# Mutating a minibinder against endolysin

The target is endolysin.

Target sequence: MEMSSNGINMLKGFEGCRLAAYQDSVGVWTIGYGWTQPVNDVPVGKGMTITQETADSLLCSGLVQYEKGVTGLVKVTINQNQFDALVDFAYNLGVKALEGSTLLKKLNAGDYAGAAAEFPKWNKAGGKVLPGLVKRREAERTLFLA

Starting binder: QPAFELTEETRKAMYEFLVKQFRYGPSKIHSKTPSELREAAEKIVEAAGEAKDQEEAYEIIDRKFDEFLQQ

Structure prediction before any mutation:
């Protein structure tokens, strides 16, 4: 199963896109939707620019590992909206965060409503609830329940 | 239930989780240098090795990140 265009558009809205390379908080050269690997075999570095088309292509290629991660973890039937929500969750927080979560445990026990209720619990950074994470978890939960 | 282990794979995933949180981080994150943030992230992830399971490990990461920001 692959993320739908609707799911990708939601993810793009939360991730933001930079077409000129920049360094993140820990000094890693980054471009597009958080891409840190080579672009056409050229390491991301100072002065690199890409088109929006290239940023989108890199995002789609980078989603494959998250799509496969979600597919490998989910042991019950899910629809496209639920898949998209879980991929966005895994993209933002990591496949390992999903793997160890009560969300996944409830989902794999067939408790879809209970799994949906777990999304809002992942809204903190450094002990503080962040409005951006609240909004993202709410969007994921709404899509999961649709 | 197998005991939680901070493997190389899990260490990398938790480091990446924490570094991504720096993007959303509270205003205090901006008073830290990249070197300070890398060092803090490594120490916080090591502390998560005390967890009984992965979910507790992520709770420890959040708590230790909060403590770091209070310094």

All structures and binding outcomes described here come from computation, and none has been measured.

Trial 1. What do Y15F and Y24E do together in the binder's first helix? Result: The pair is strongly disfavored by the calculation. In the parent, the best design so far, Y15 only grazes target V26, while Y24 hydrogen-bonds to target N92 and R136 and rests against L133. The mutant cannot be placed reliably, so its contacts are unknown.

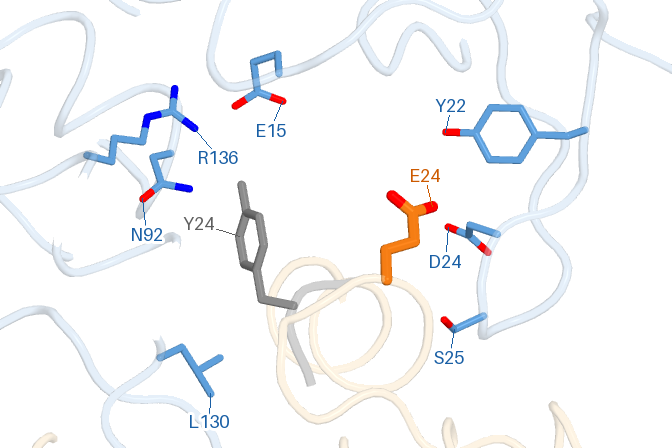
Y24E, overlaid on the parent's pose near target N92, L130 and R136, with the old side chain gray, the new one orange and target residues blue. The close-ups each come from a single predicted structure, whose polar contacts are dashed; the text follows the consensus of the predictions, so the two can differ.

Trial 2. What about Y24E alone? Result: It is expected to reduce affinity sharply. No dependable binding pose emerges, even with binder Y15 intact. Glutamate probably cannot replace the tyrosine's combination of ring packing and hydrogen bonding in this parent.

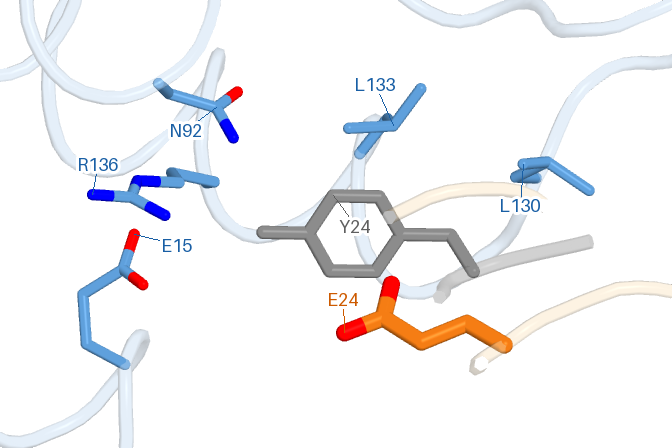
Y24E beside target N92, L133 and R136.

Trial 3. How does L37Q fare in the third helix? Result: It underperforms badly in silico. The parent's leucine sits against target S25, and the mutant has no convincing docked position. A polar amide may suit this contact, or the binder's own packing, poorly.

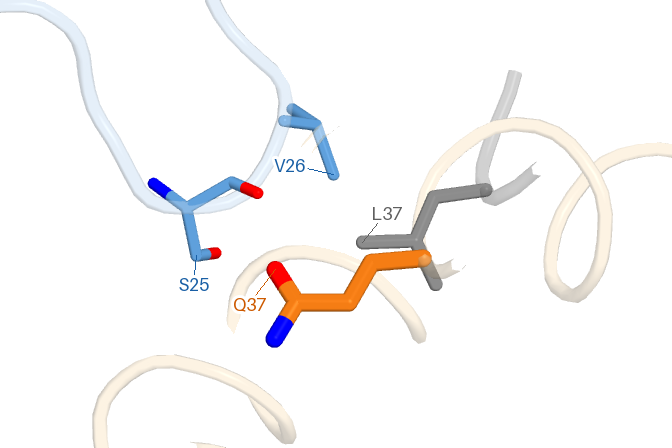
L37Q with target S25 and V26.

Trial 4. What follows from D66T in the fourth helix? Result: The mutation is computed to be highly unfavorable. Binder D66 lies against target G126 and G127, while the mutant's placement is uncertain. Threonine removes a charge and branches close to the backbone, and either could matter beside this glycine loop.

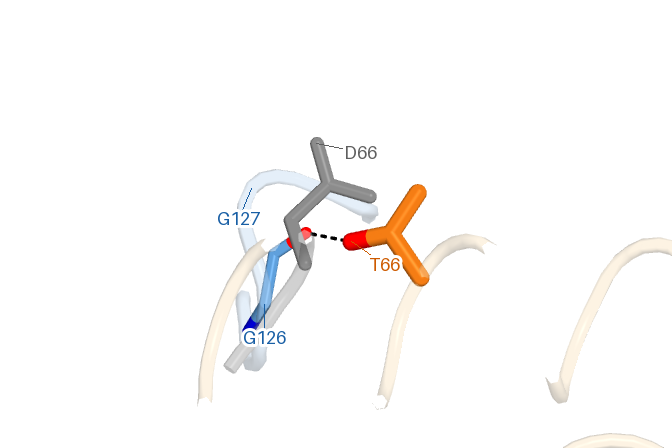
D66T next to target G126 and G127.

Trial 5. Does Q54Y, also in the fourth helix, change the prediction? Result: It is far inferior by the score. Tyrosine keeps glutamine's contact with target G100 and adds one with K96, but binder Q21 loses its hydrogen bond to the backbone of target K124. The ring may shift the binder at a cost elsewhere.

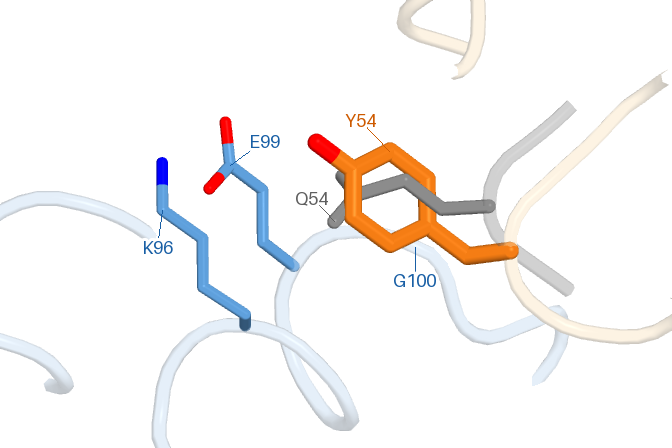
Q54Y near target K96, E99 and G100.

Trial 6. What happens when Q21R accompanies Y24E? Result: The pair is expected to enhance affinity and becomes the parent. Binder position 21 still touches target A125, but its hydrogen bond moves from the backbone of target K124 to that of N92. Binder E24 bonds to target N92, without tyrosine's contacts to R136 and L133. Binder K20 trades its bond to the target's Y91 backbone for a salt bridge with E15, and binder D62 gains contact with target A125. Comparison with trial 2 shows that Q21R rescues Y24E, perhaps through the new bond or by balancing charge. Its effect with Y24 present is untested.

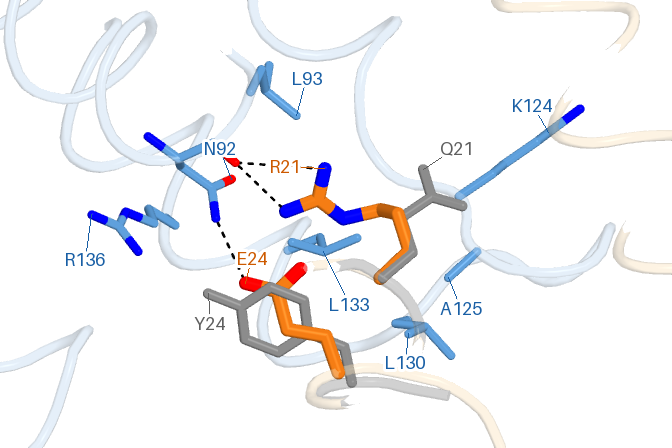
Q21R and Y24E among target N92, K124, A125 and R136.

Trial 7. How do L37A and Y58M perform together? Result: The calculation heavily disfavors them. In the parent, L37 meets target S25, while Y58 lies against target K96, A97 and W122 and bonds to the A97 backbone. The mutant yields no trustworthy pose. Lost packing is a plausible cause, but the two effects cannot be separated.

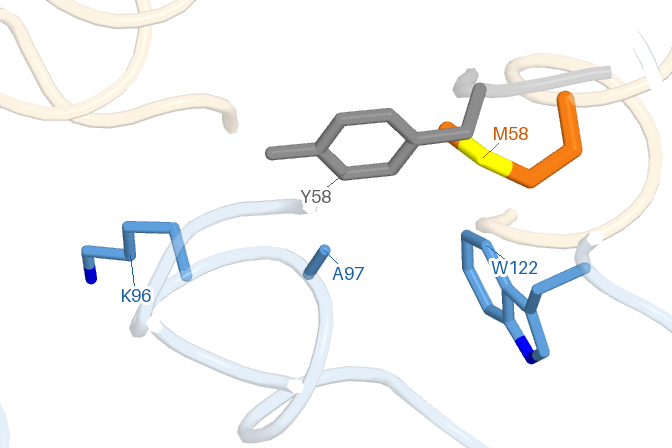
Y58M, overlaid on the parent's pose, with target K96, A97 and W122.

Trial 8. What does G25W do in the loop after the first helix? Result: It is favored by the calculation and carried forward. Glycine only skims target A125 and L130, whereas tryptophan hydrogen-bonds to the A125 backbone and leans on target K128. Binder E24 exchanges its bond to target N92 for packing against A125 and L130, and binder K20 regains its bond to target Y91. The large ring appears to reach surface that glycine leaves uncovered.

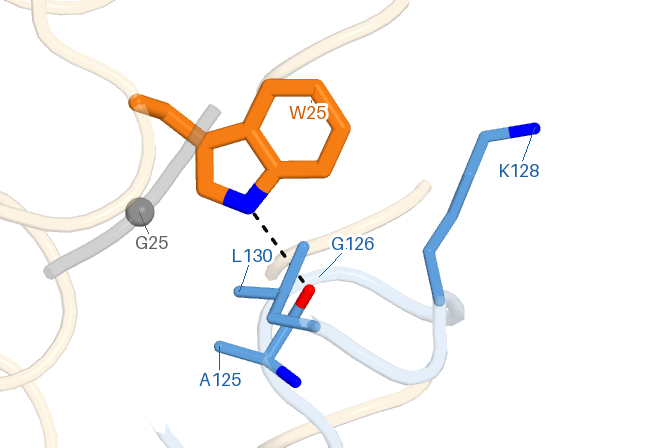
G25W alongside target A125, K128 and L130.

Trial 9. What is the effect of F65L in the fourth helix? Result: A large reduction in affinity is expected. Phenylalanine spans target A125 and G126, but leucine reaches only G126. Binder W25 gains packing against target A125 and L130, apparently too little to make up for the missing ring.

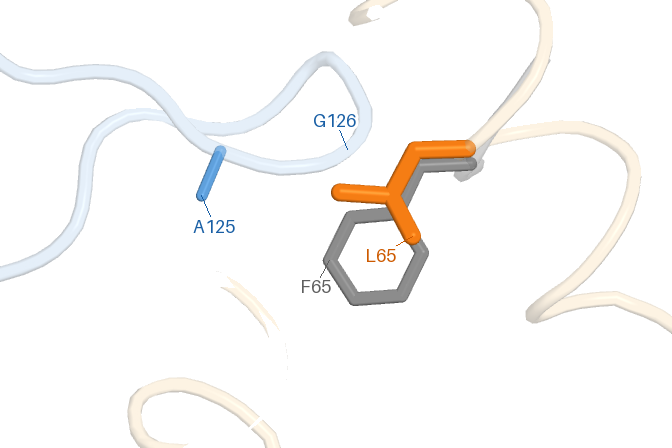
F65L facing target A125 and G126.

Trial 10. Where do R21E and F22I take the design? Result: It becomes much inferior by the score. The parent's R21 bonds to the target's N92 backbone and touches A125, and its F22 contacts target V26. The mutant complex is unresolved. Glutamate's side chain cannot donate arginine's hydrogen bond, though losing the phenylalanine ring may also contribute.

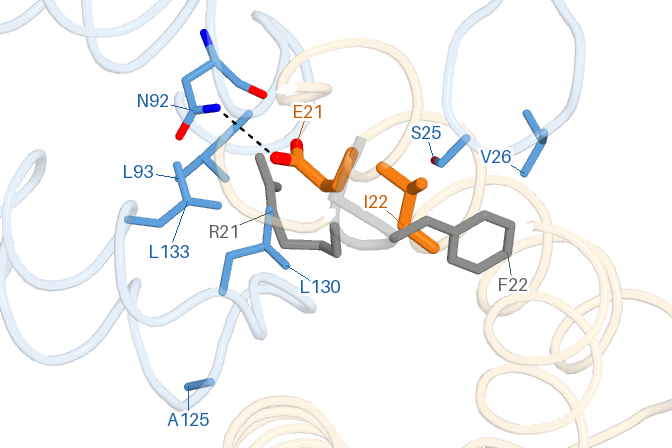
R21E and F22I with target V26, N92 and A125.

Trial 11. How does E9Y play out in the first helix? Result: It greatly underperforms in silico. Both residues touch target K96, but only glutamate forms a salt bridge. Binder Q54 also gains contact with that lysine, suggesting that packing is a poor substitute for charge pairing here.

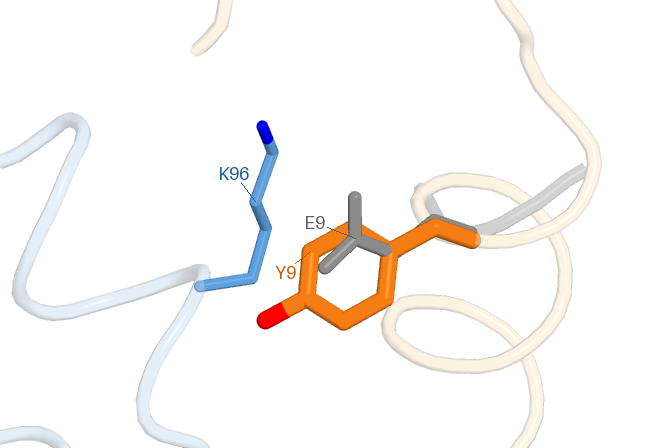
E9Y beside target K96.

Trial 12. What comes of E59F in the fourth helix? Result: It is computed to be unfavorable. Glutamate has no lasting target contact, while phenylalanine meets target W122. Binder E55 and Y58 also gain contacts, with target W122 and K96 respectively. These additions do not explain the decline.

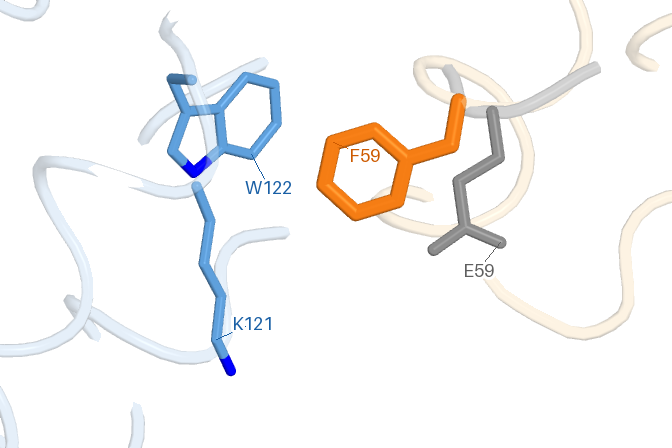
E59F near target K121 and W122.

Trial 13. What if A13Y is combined with E55L? Result: Affinity is expected to fall steeply. The parent's small A13 fits against target K96, and its E55 touches target S101 and hydrogen-bonds to both the backbone and side chain of T102. With no credible mutant pose, crowding by tyrosine and leucine's inability to make those bonds both remain possible causes.

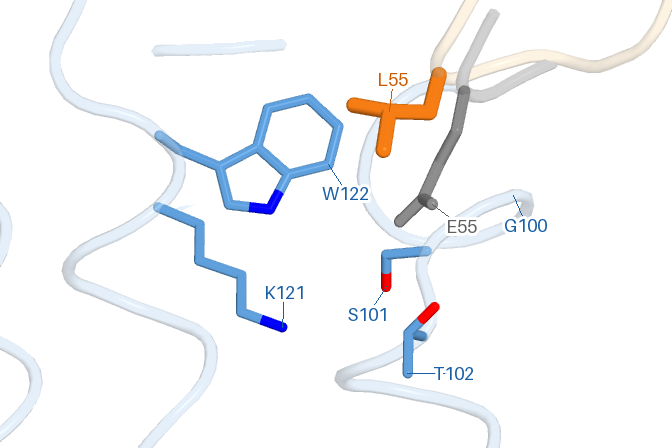
E55L with target S101, T102 and W122.

Trial 14. How does the design respond to F17S and K20R in the first helix? Result: The combination is strongly disfavored by the calculation. Binder F17 covers target L93, and binder K20 engages target E15, Y91 and N92. The mutant's orientation is unclear. Serine gives up hydrophobic surface and arginine changes the charged tip's shape, so either could be responsible.

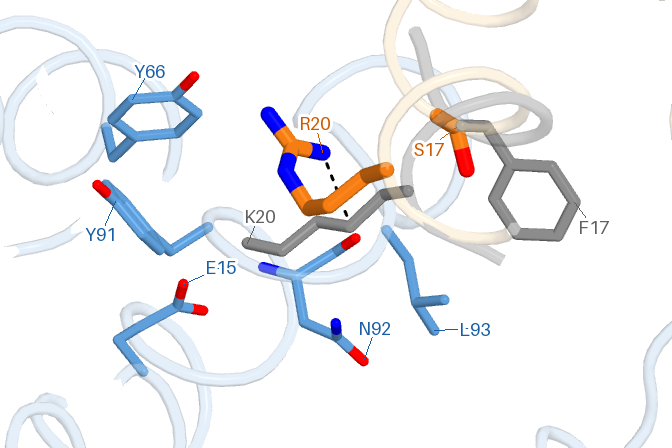
F17S and K20R among target E15, Y91, N92 and L93.

Trial 15. What does W25V do in the binder's loop? Result: It underperforms in silico by a wide margin. The bond to the target's A125 backbone and the contact with K128 disappear, and valine, like the original glycine, merely brushes target A125 and L130. Hydrophobicity without reach or hydrogen bonding seems insufficient.

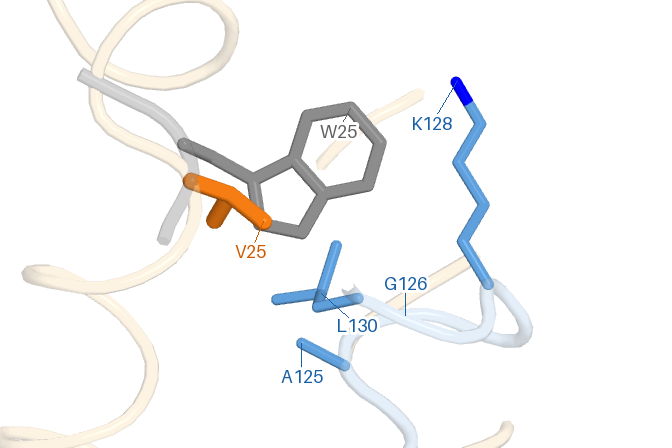
W25V next to target A125, K128 and L130.

Trial 16. Does D62S matter in the fourth helix? Result: It is computed to be very unfavorable. Aspartate bonds to the backbone of target G126 and G127. Serine still touches target A125 but bonds only to G126, backbone to backbone. Binder R21 and E24 lose their packing against that alanine, and binder W25 loses its bond to it. The carboxylate may hold this target loop in place for other binder residues.

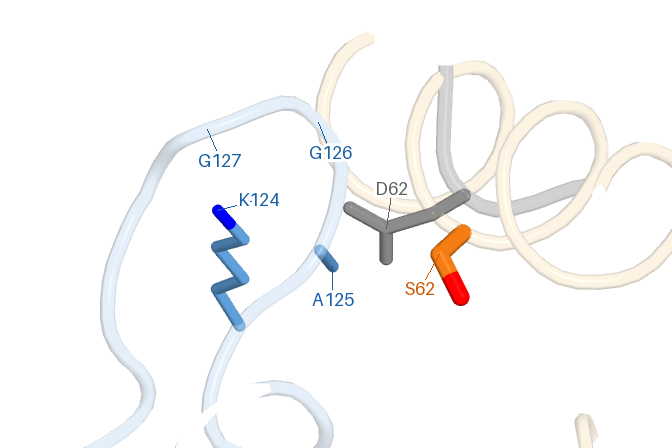
D62S facing target A125, G126 and G127.

Trial 17. What happens with Y58S? Result: The mutant is far inferior by the score. Binder Y58 bonds to the target's A97 backbone and nestles against A97 and W122, whereas the serine variant cannot be positioned with confidence. Serine keeps a hydroxyl but probably lacks the length and surface for either job.

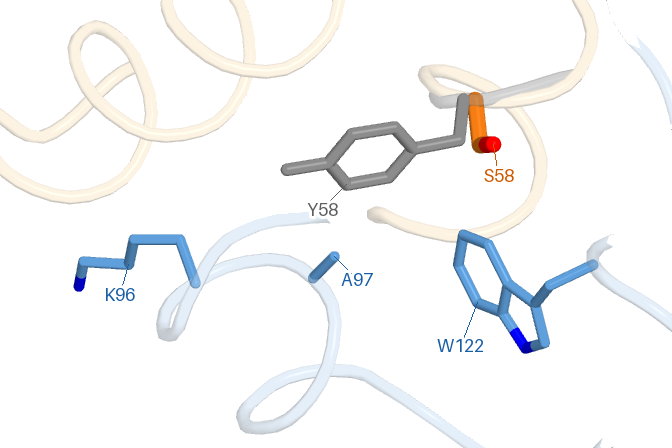
Y58S, overlaid on the parent's pose, near target K96, A97 and W122.

The best design comes from trial 8 and carries Q21R, Y24E and G25W. It is far superior to the start by the score, and its interface is confidently predicted.

Final binder: QPAFELTEETRKAMYEFLVKRFREWPSKIHSKTPSELREAAEKIVEAAGEAKDQEEAYEIIDRKFDEFLQQ

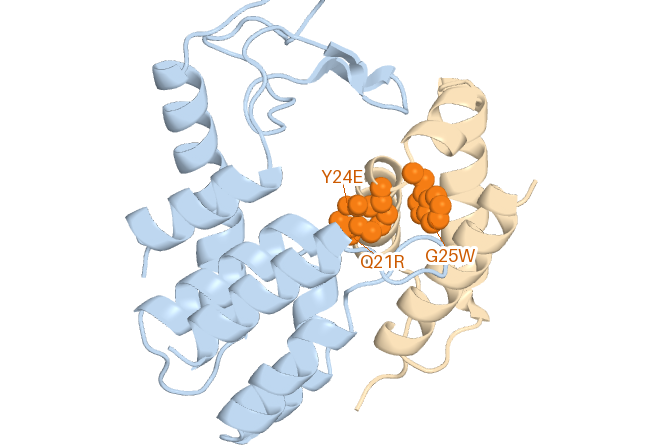
The final complex, with the target pale blue, the binder pale orange and the side chains from Q21R, Y24E and G25W as orange spheres.

So what does this endolysin want from a binder? The predictions favor a close grip on the target loop from A125 to L130, using large rings and hydrogen bonds to its backbone. On the binder, that means tryptophan at 25, phenylalanine at 65 and aspartates at 62 and 66. Arginine at 21 links this loop to target N92, and glutamate at 24 is favored only in its company.

Elsewhere, the modelled interface pairs opposite charges: binder E9 with target K96, and binder K20 and R23 with target E15. Tyrosine is favored at binder position 58, against target A97 and W122, and leucine at 37, against target S25. Binder A13, F17, K20, F22 and E55 look worth keeping, although they are tested only in double mutants.

The calculations argue against shrinking the rings at binder positions 25, 58 and 65, neutralizing the acids at 9, 62 and 66, or putting a polar amide at 37. Extra bulk is no general answer either, since rings at 54 and 59 add contacts yet reduce predicted affinity.